The starting design is an 84-residue minibinder that lays two helices and the loop between them across the strands and nearby loops of its target, a SnoaL-like domain-containing protein from Microbacteriaceae.

Target: MIDIESWIAGYEKAWATDDAADVAALFTEDAEYFTAPHRDAITPRDAIVEWWLAEEEPADPTFAWGLVALTEETAVVEARTVYPGDRTYLTLWVIRFAPDGRARSFTEWFMEEPAESVS

Starting design: SEFDKDIEKFKELLRNIDVKKDTPDELQEYFVIFVFSQLKENGLDAYENGYASYDEEKNDELIEFVIELMDLFQEFYEEKYVNQ

This is the structural model for those sequences.
């Protein structure tokens, strides 16, 4: 029942717009956002929105993703984010959904690819 | 199953971690590298088209595999870093 393409398109929209309403649309009010196993979740949704909008990044990331698995309530996604002329991140997403299609739990664990000289 | 062997590989990796030498951030990177390596070894490199390598027949096993790895890593982390 979960439309993972639509949810990820919403994520990409929120990322591009950096608009509080677009970010909030992704999550349930009580959602938890995990960025590392040693860090407490960012929660609830208002805190997620505040944290997301405070984050600074190089402009114009390129995002690619692949669906690993999808059930009625859980998606596993492999992702790659490229900041042109800078770095590439490989990420693992585990997203647990509420019945309305918003994420109640979003895990984003990532690694940075070592940058190679480009000549 | 095929994923049982991958789970045992992950447990062995965790047993060999020296918590005095590796930070929690480094352990997260090891986890991500391990997951991507195992998915690739099982033909699941799906970056190109969203669904390029997606296989509905393996769906439940892959969810269980990733969740099991996350649970094992979280338990290891709590045992080695939080409970010290």
């Amino acid at each position: 029942m979960i439309d993972i393409e639509s949810w990820i398109a919403g994520y990409e929209k929120a990322w591009a717009t950096d608009d509080a309403a677009d970010v909030a649309a992704l999550f349930t009010e009580d959602a938890e956002y995990f960025t590392a196993p040693h860090r407490d979740a960012i929660t609830p949704r208002d805190a997620i929105v505040e944290w997301w909008l405070a984050e600074e990044e190089p402009a114009d990331p390129t995002f690619a993703w692949g669906l690993v698995a999808l059930t009625e309530e859980t998606a596993v996604v492999e992702a790659r984010t490229v900041y042109p002329g800078d770095r590439t991140y490989l990420t693992l997403w585990v997203i647990r959904f509420a019945p309305d299609g918003r994420a109640r739990s979003f895990t984003e664990w990532f690694m940075e690819e070592p940058a190679e000289s480009v000549s | 199953s095929e994923f049982d062997k991958d789970i045992e590989k992950f447990k062995e990796l965790l047993r060999n971690i020296d918590v005095k030498k590796d930070t929690p951030d480094e352990l997260q990177e090891y986890f991500v590298i391990f997951v991507f390596s195992q998915l690739k070894e099982n033909g699941l490199d799906a970056y190109e088209n969203g669904y390029a390598s997606y296989d509905e027949e393996k769906n439940d096993e892959l969810i269980e595999f990733v969740i099991e790895l996350m649970d094992l890593f979280q338990e290891f982390y709590e045992e080695k870093y939080v409970n010290q």

The binder's second helix covers target L92, W109 and M111, its loop runs past target G66 and E78, and its third helix reaches from target A69 to H38. All structures and effects on binding here are computed, not measured. Swapped residues always belong to the binder, and the partners they touch to the target.

What do V32->L and L44->H do, where V32 rests on target W109, F110 and M111, and L44 grazes E78? The mutant is predicted to bind far more tightly and becomes the best design so far. L32 adds L92 to the old partners, and H44 meets V68. Leucine probably fills the hydrophobic patch better, though either swap could contribute.

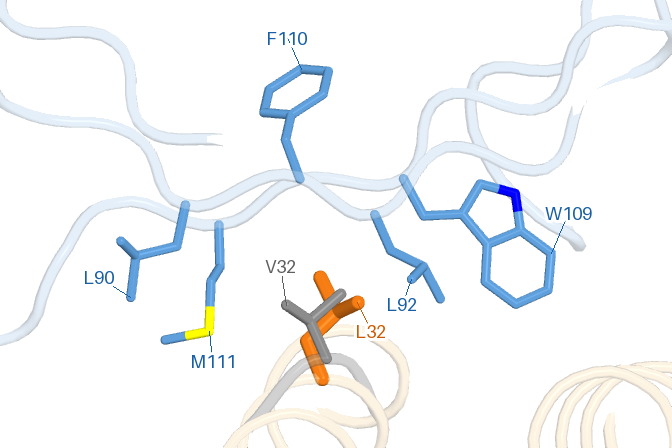
V32->L, with the old side chain gray, the new one orange and target L92, W109, F110 and M111 blue. The close-ups each come from a single predicted structure, whose polar contacts are dashed; the text follows the consensus of the predictions, so the two can differ.

Loop residue Y47 now hydrogen-bonds to target R80 and E113, while F73 in the third helix lies against P37 and W109. How do Y47->L and F73->L fare? The calculation favors them, and both are carried forward. L47 settles against W65, E78 and A79, with a backbone hydrogen bond to E78, while L73 keeps the same partners. The smaller residue at 47 may let the loop sit closer to the strands.

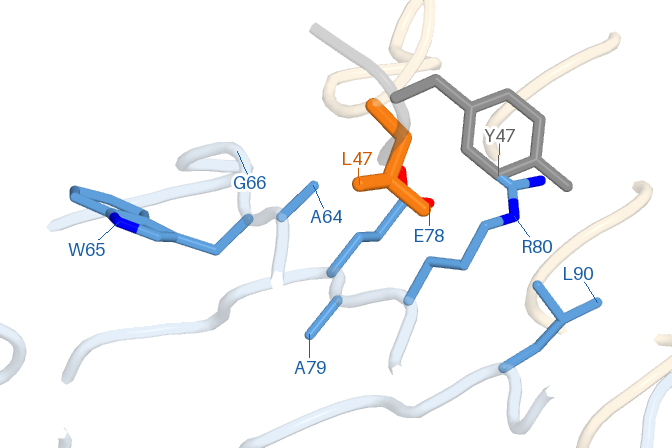
Y47->L among target W65, E78, A79 and R80.

What about L32->V and L39->D, in the second helix over the target's W109 patch and V68? This mutant is far inferior by the score and is dropped. It cannot be placed reliably, but a shorter side chain at 32 and a charge beside V68 could both cost hydrophobic contact.

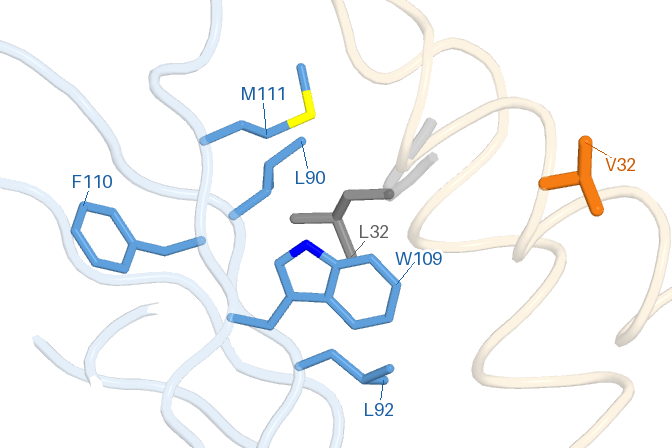
L32->V, overlaid on the earlier pose, near target L92, W109 and M111.

I33 touches target M111, and L62 touches A69. What follows from I33->Y and L62->V? The pair is predicted to impair binding and is not kept. Both positions retain their partners, so the contacts do not explain the loss.

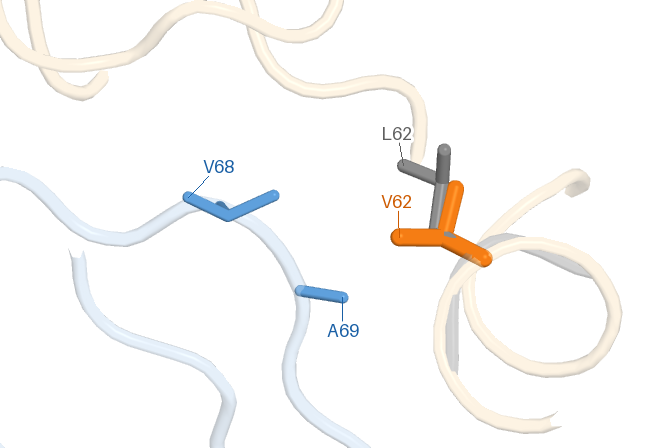
L62->V beside target V68 and A69.

How does the loop take L47->R and Y54->I, given that L47 lies on target W65, E78 and A79, and Y54 spans L67 to A69? The calculation disfavors the mutant. R47 forms a salt bridge with E113 but nears the like charge of R80, and I54 reaches only L67. The new bridge apparently cannot replace a close fit along the strands.

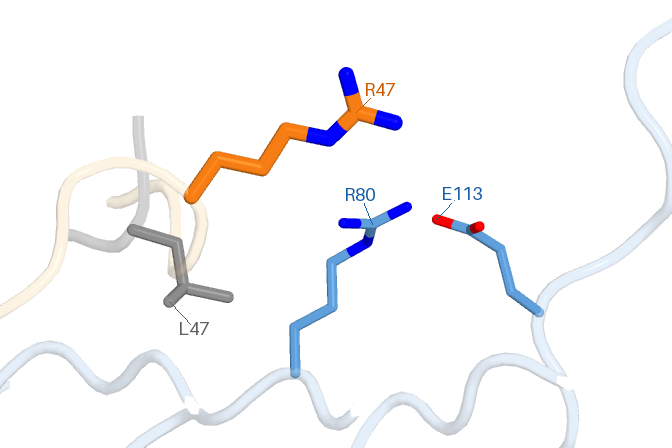
L47->R near target R80 and E113, with the old binder overlaid on the new pose.

L32 sits between target L92, W109, F110 and M111, and M70 contacts P37, V94, T107 and W109. What comes of L32->F with M70->E? Predicted binding is much weaker. F32 adds L90 and T91, while E70 pairs with R96 but leaves P37 and T107. The ring may crowd its site, or burying glutamate may cost more than the salt bridge returns.

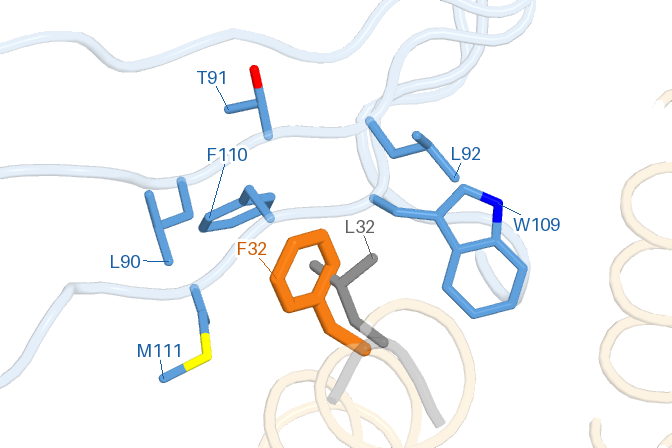
L32->F among target L90, T91, L92 and W109.

What if A46->T, against target G66 to V68, accompanies I63->V, against A69, T71 and T74? The score is about level, and the best design so far stays. T46 hydrogen-bonds to the backbone of G66 and L67 but leaves V68, and V63 loses A69. Gains and losses may cancel.

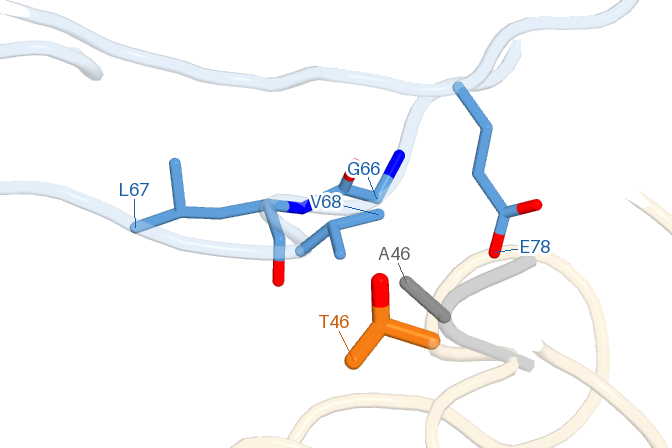
A46->T beside target G66, L67, V68 and E78.

Q28 hydrogen-bonds to target W109 and the backbone of F110, and I33 leans on M111. How do Q28->M and I33->Q compare? They are inferior by the score. M28 touches A36, P37 and W109 but cannot reproduce the amide's bonds, and Q33 puts a polar group by M111. The binder's loop also loses its backbone bonds to target E78, so several causes are plausible.

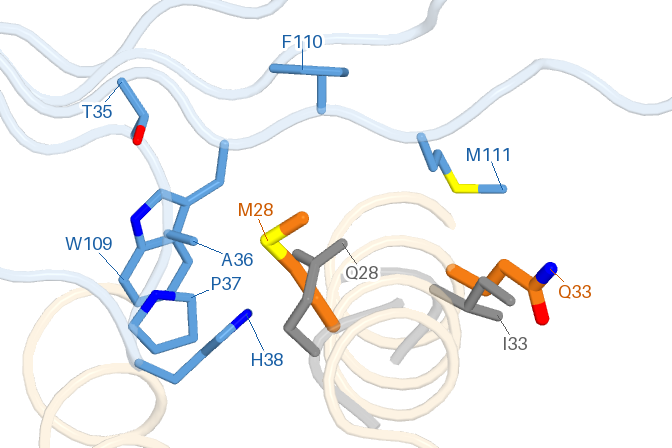
Q28->M and I33->Q near target P37, W109, F110 and M111.

What happens with L32->Y, in the patch around target L92 and W109, and Q74->M, which starts out just brushing P37 and H38? The calculation strongly disfavors the pair. Y32 hydrogen-bonds to the backbone of L90 and T91, and M74 meets P37. Binder Q28 loses its bond to target W109 and binder F31 its contact there, suggesting that the bulky ring displaces its neighbors.

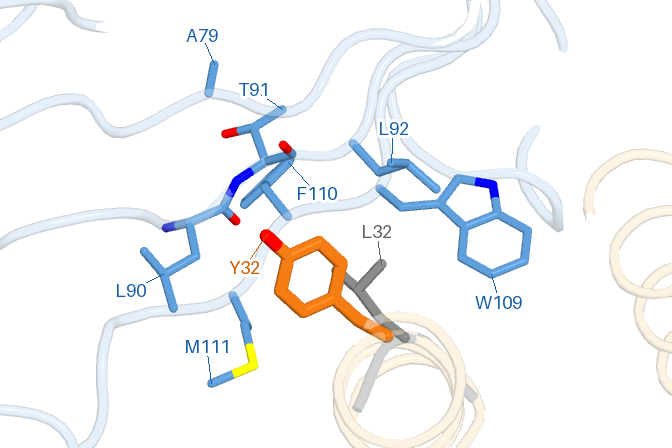
L32->Y among target L90, T91, L92 and W109.

M70 reaches target P37, V94, T107 and W109, and Y77 rests on H38. Where do M70->V and Y77->H lead? The mutant is predicted to bind far more weakly. H77 gains hydrogen bonds to D40 and the backbone of H38, but V70 falls short of V94 and T107. Taken with the glutamate mutant, this suggests that position 70 needs both length and a nonpolar tip.

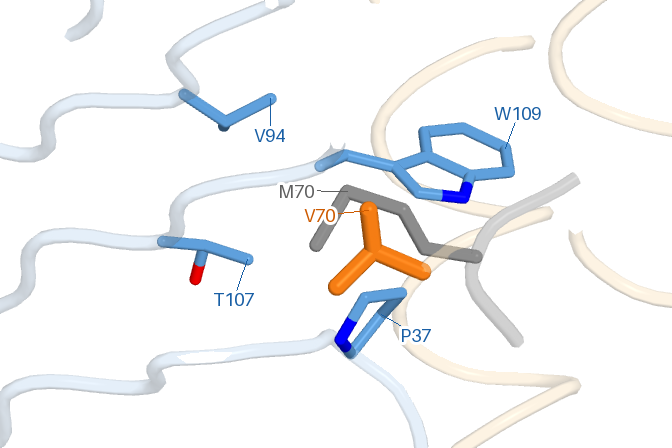
M70->V facing target P37, V94, T107 and W109.

What of Q28->L and L39->R, which replace the amide bonded to target W109 and F110 and the leucine on V68? They are predicted to impair binding. R39 keeps V68 and forms a salt bridge with E78, while L28 makes only nonpolar contact with A36, P37 and W109. As with methionine at 28, the missing hydrogen bonds may matter.

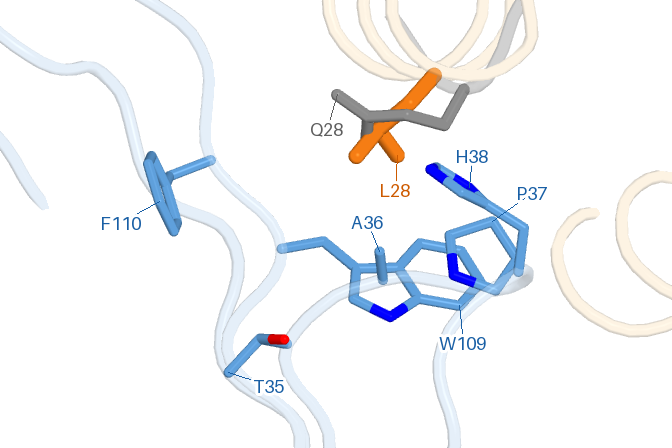
Q28->L near target A36, P37, W109 and F110.

N59 touches target A69 and hydrogen-bonds to the backbone of L70. What results when N59->F joins Q28->M, at the site bonded to W109 and F110? The mutant is far inferior by the score, with no dependable placement. Q28->M appeared in a milder loss earlier, which casts suspicion on F59 or on removing both amides together.

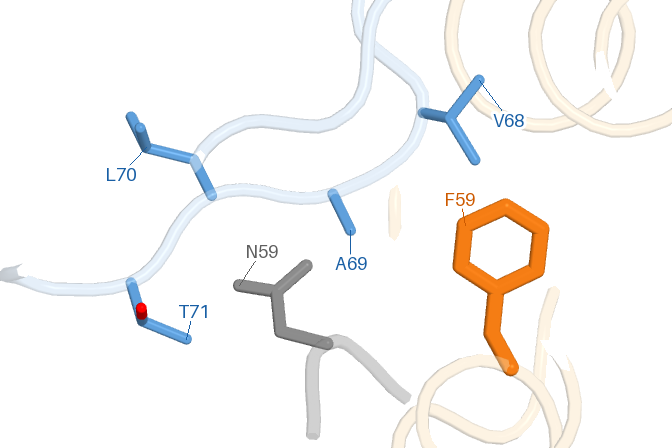
N59->F, overlaid on the earlier pose, beside target A69, L70 and T71.

How do E29->D and L32->K fare, where both old residues touch target M111 and L32 also meets L92, W109 and F110? Predicted binding falls sharply. The model finds no trustworthy arrangement, plausibly because lysine brings a charge into a hydrophobic patch, though the shorter acid may contribute.

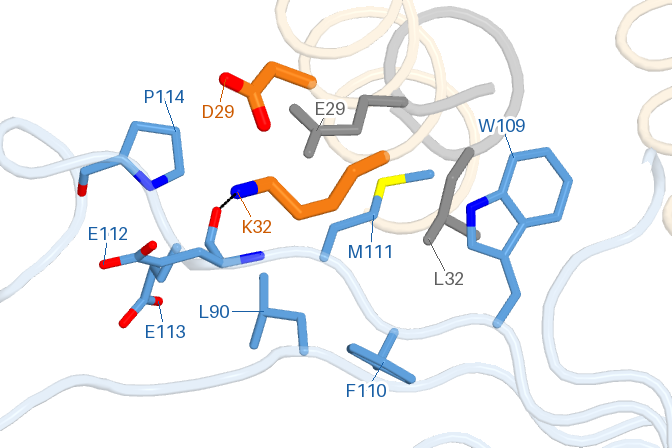
L32->K and E29->D near target W109, F110 and M111.

L39 contacts target V68, and L62 contacts A69. What do L39->F and L62->V change? Predicted binding is essentially unchanged, so neither is adopted. F39 extends to V76, E78 and L92, and V62 stays on A69. There seems to be room for a ring at 39, whose added contact might offset a cost at 62.

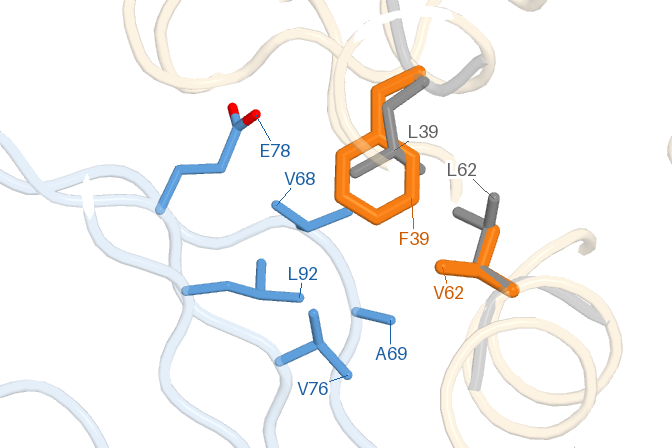
L39->F and L62->V with target V68, A69, V76, E78 and L92.

And if those leucines, on target V68 and A69, instead undergo L39->I and L62->F? This pair is heavily disfavored by the calculation. I39 holds V68, F62 shifts onto it too, and binder F36 loses target E78 and M111. Crowding around V68 may disturb the seating of the helices.

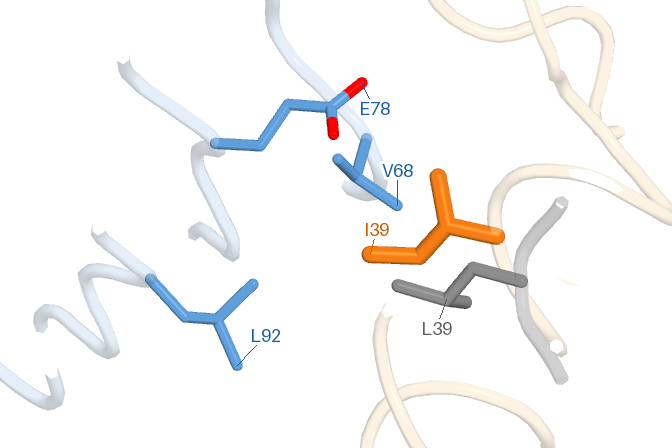
L39->I near target V68, E78 and L92.

Y54 covers target L67 to A69, and N59 bonds to the backbone of L70. What is the effect of Y54->W and N59->I? The mutant is predicted to bind more weakly. Both new side chains only skim the surface and the hydrogen bond is gone, which probably loosens this edge of the interface.

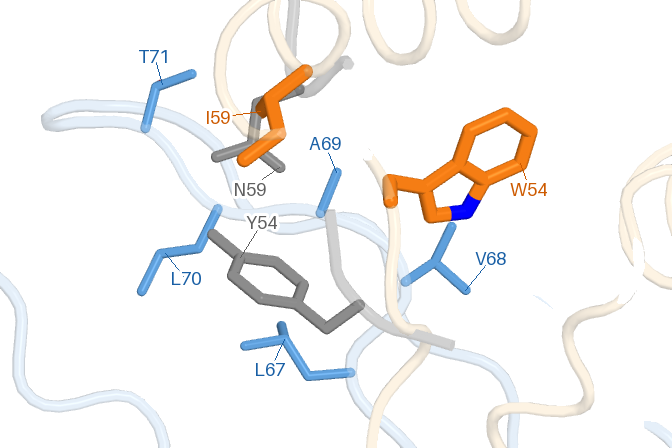
N59->I and Y54->W along target L67 to T71.

How does L32->M, over target L92 and W109, combine with L62->Y, over A69? The result is far inferior by the score. M32 keeps leucine's partners and adds T91, while Y62 moves to V68, as phenylalanine did. A ring at 62 may be too large, although methionine's share is not isolated.

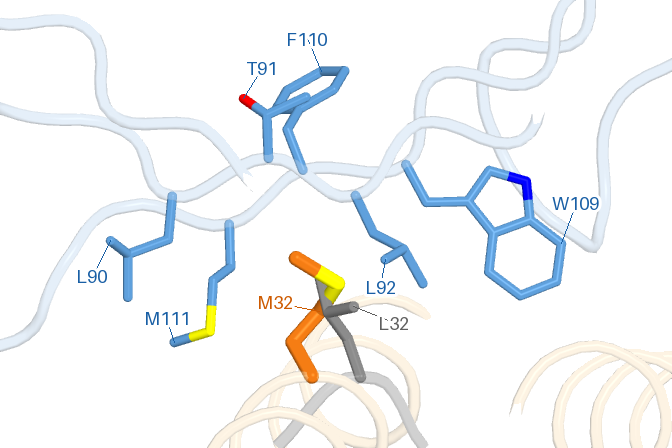
L32->M among target T91, L92, W109 and M111.

D25 forms a salt bridge with target R39, and F36 spreads over E78, L90, T91, L92 and M111. What do D25->Q and F36->N bring? They are predicted to impair binding severely. Q25 loses the bridge, and N36 hydrogen-bonds to E78 but otherwise touches only L90. A small amide is probably a poor substitute for the ring's broad cover.

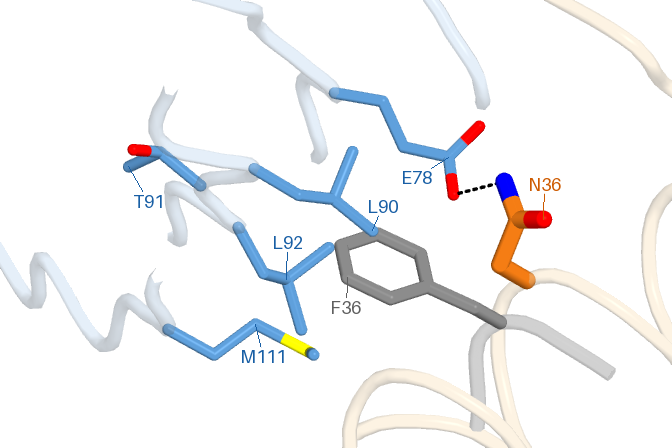
F36->N over target E78, L90, T91, L92 and M111.

The best design overall carries V32->L, L44->H, Y47->L and F73->L. Its modelled interface is confident, and it is predicted to bind far more tightly than the start.

Final design: SEFDKDIEKFKELLRNIDVKKDTPDELQEYFLIFVFSQLKENGHDALENGYASYDEEKNDELIEFVIELMDLLQEFYEEKYVNQ

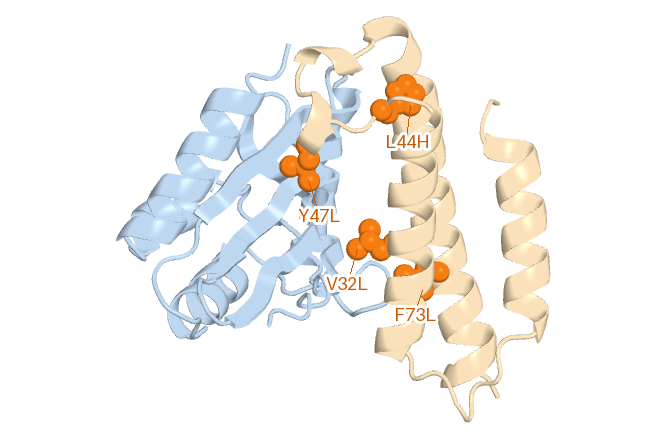
The final complex, with the target pale blue, the binder pale orange and side chains that differ from the start as orange spheres.

Because the swaps come in pairs, preferences at single positions are inferences. The predictions favor a hydrophobic center over target L92, W109 and M111, supplied by binder leucine at 32, a broad ring at 36 and a long nonpolar chain at 70. Along the target's strands they favor binder L47, with its backbone bonded to target E78, and binder Y54. Around the rim they favor the amides of binder Q28 and N59, which bond to the target's backbone, and possibly binder D25 opposite target R39.

The predictions argue against charges at binder positions 32, 39, 47 and 70, against rings at 32 and 62, and against trading a snug nonpolar fit for an extra hydrogen bond or salt bridge.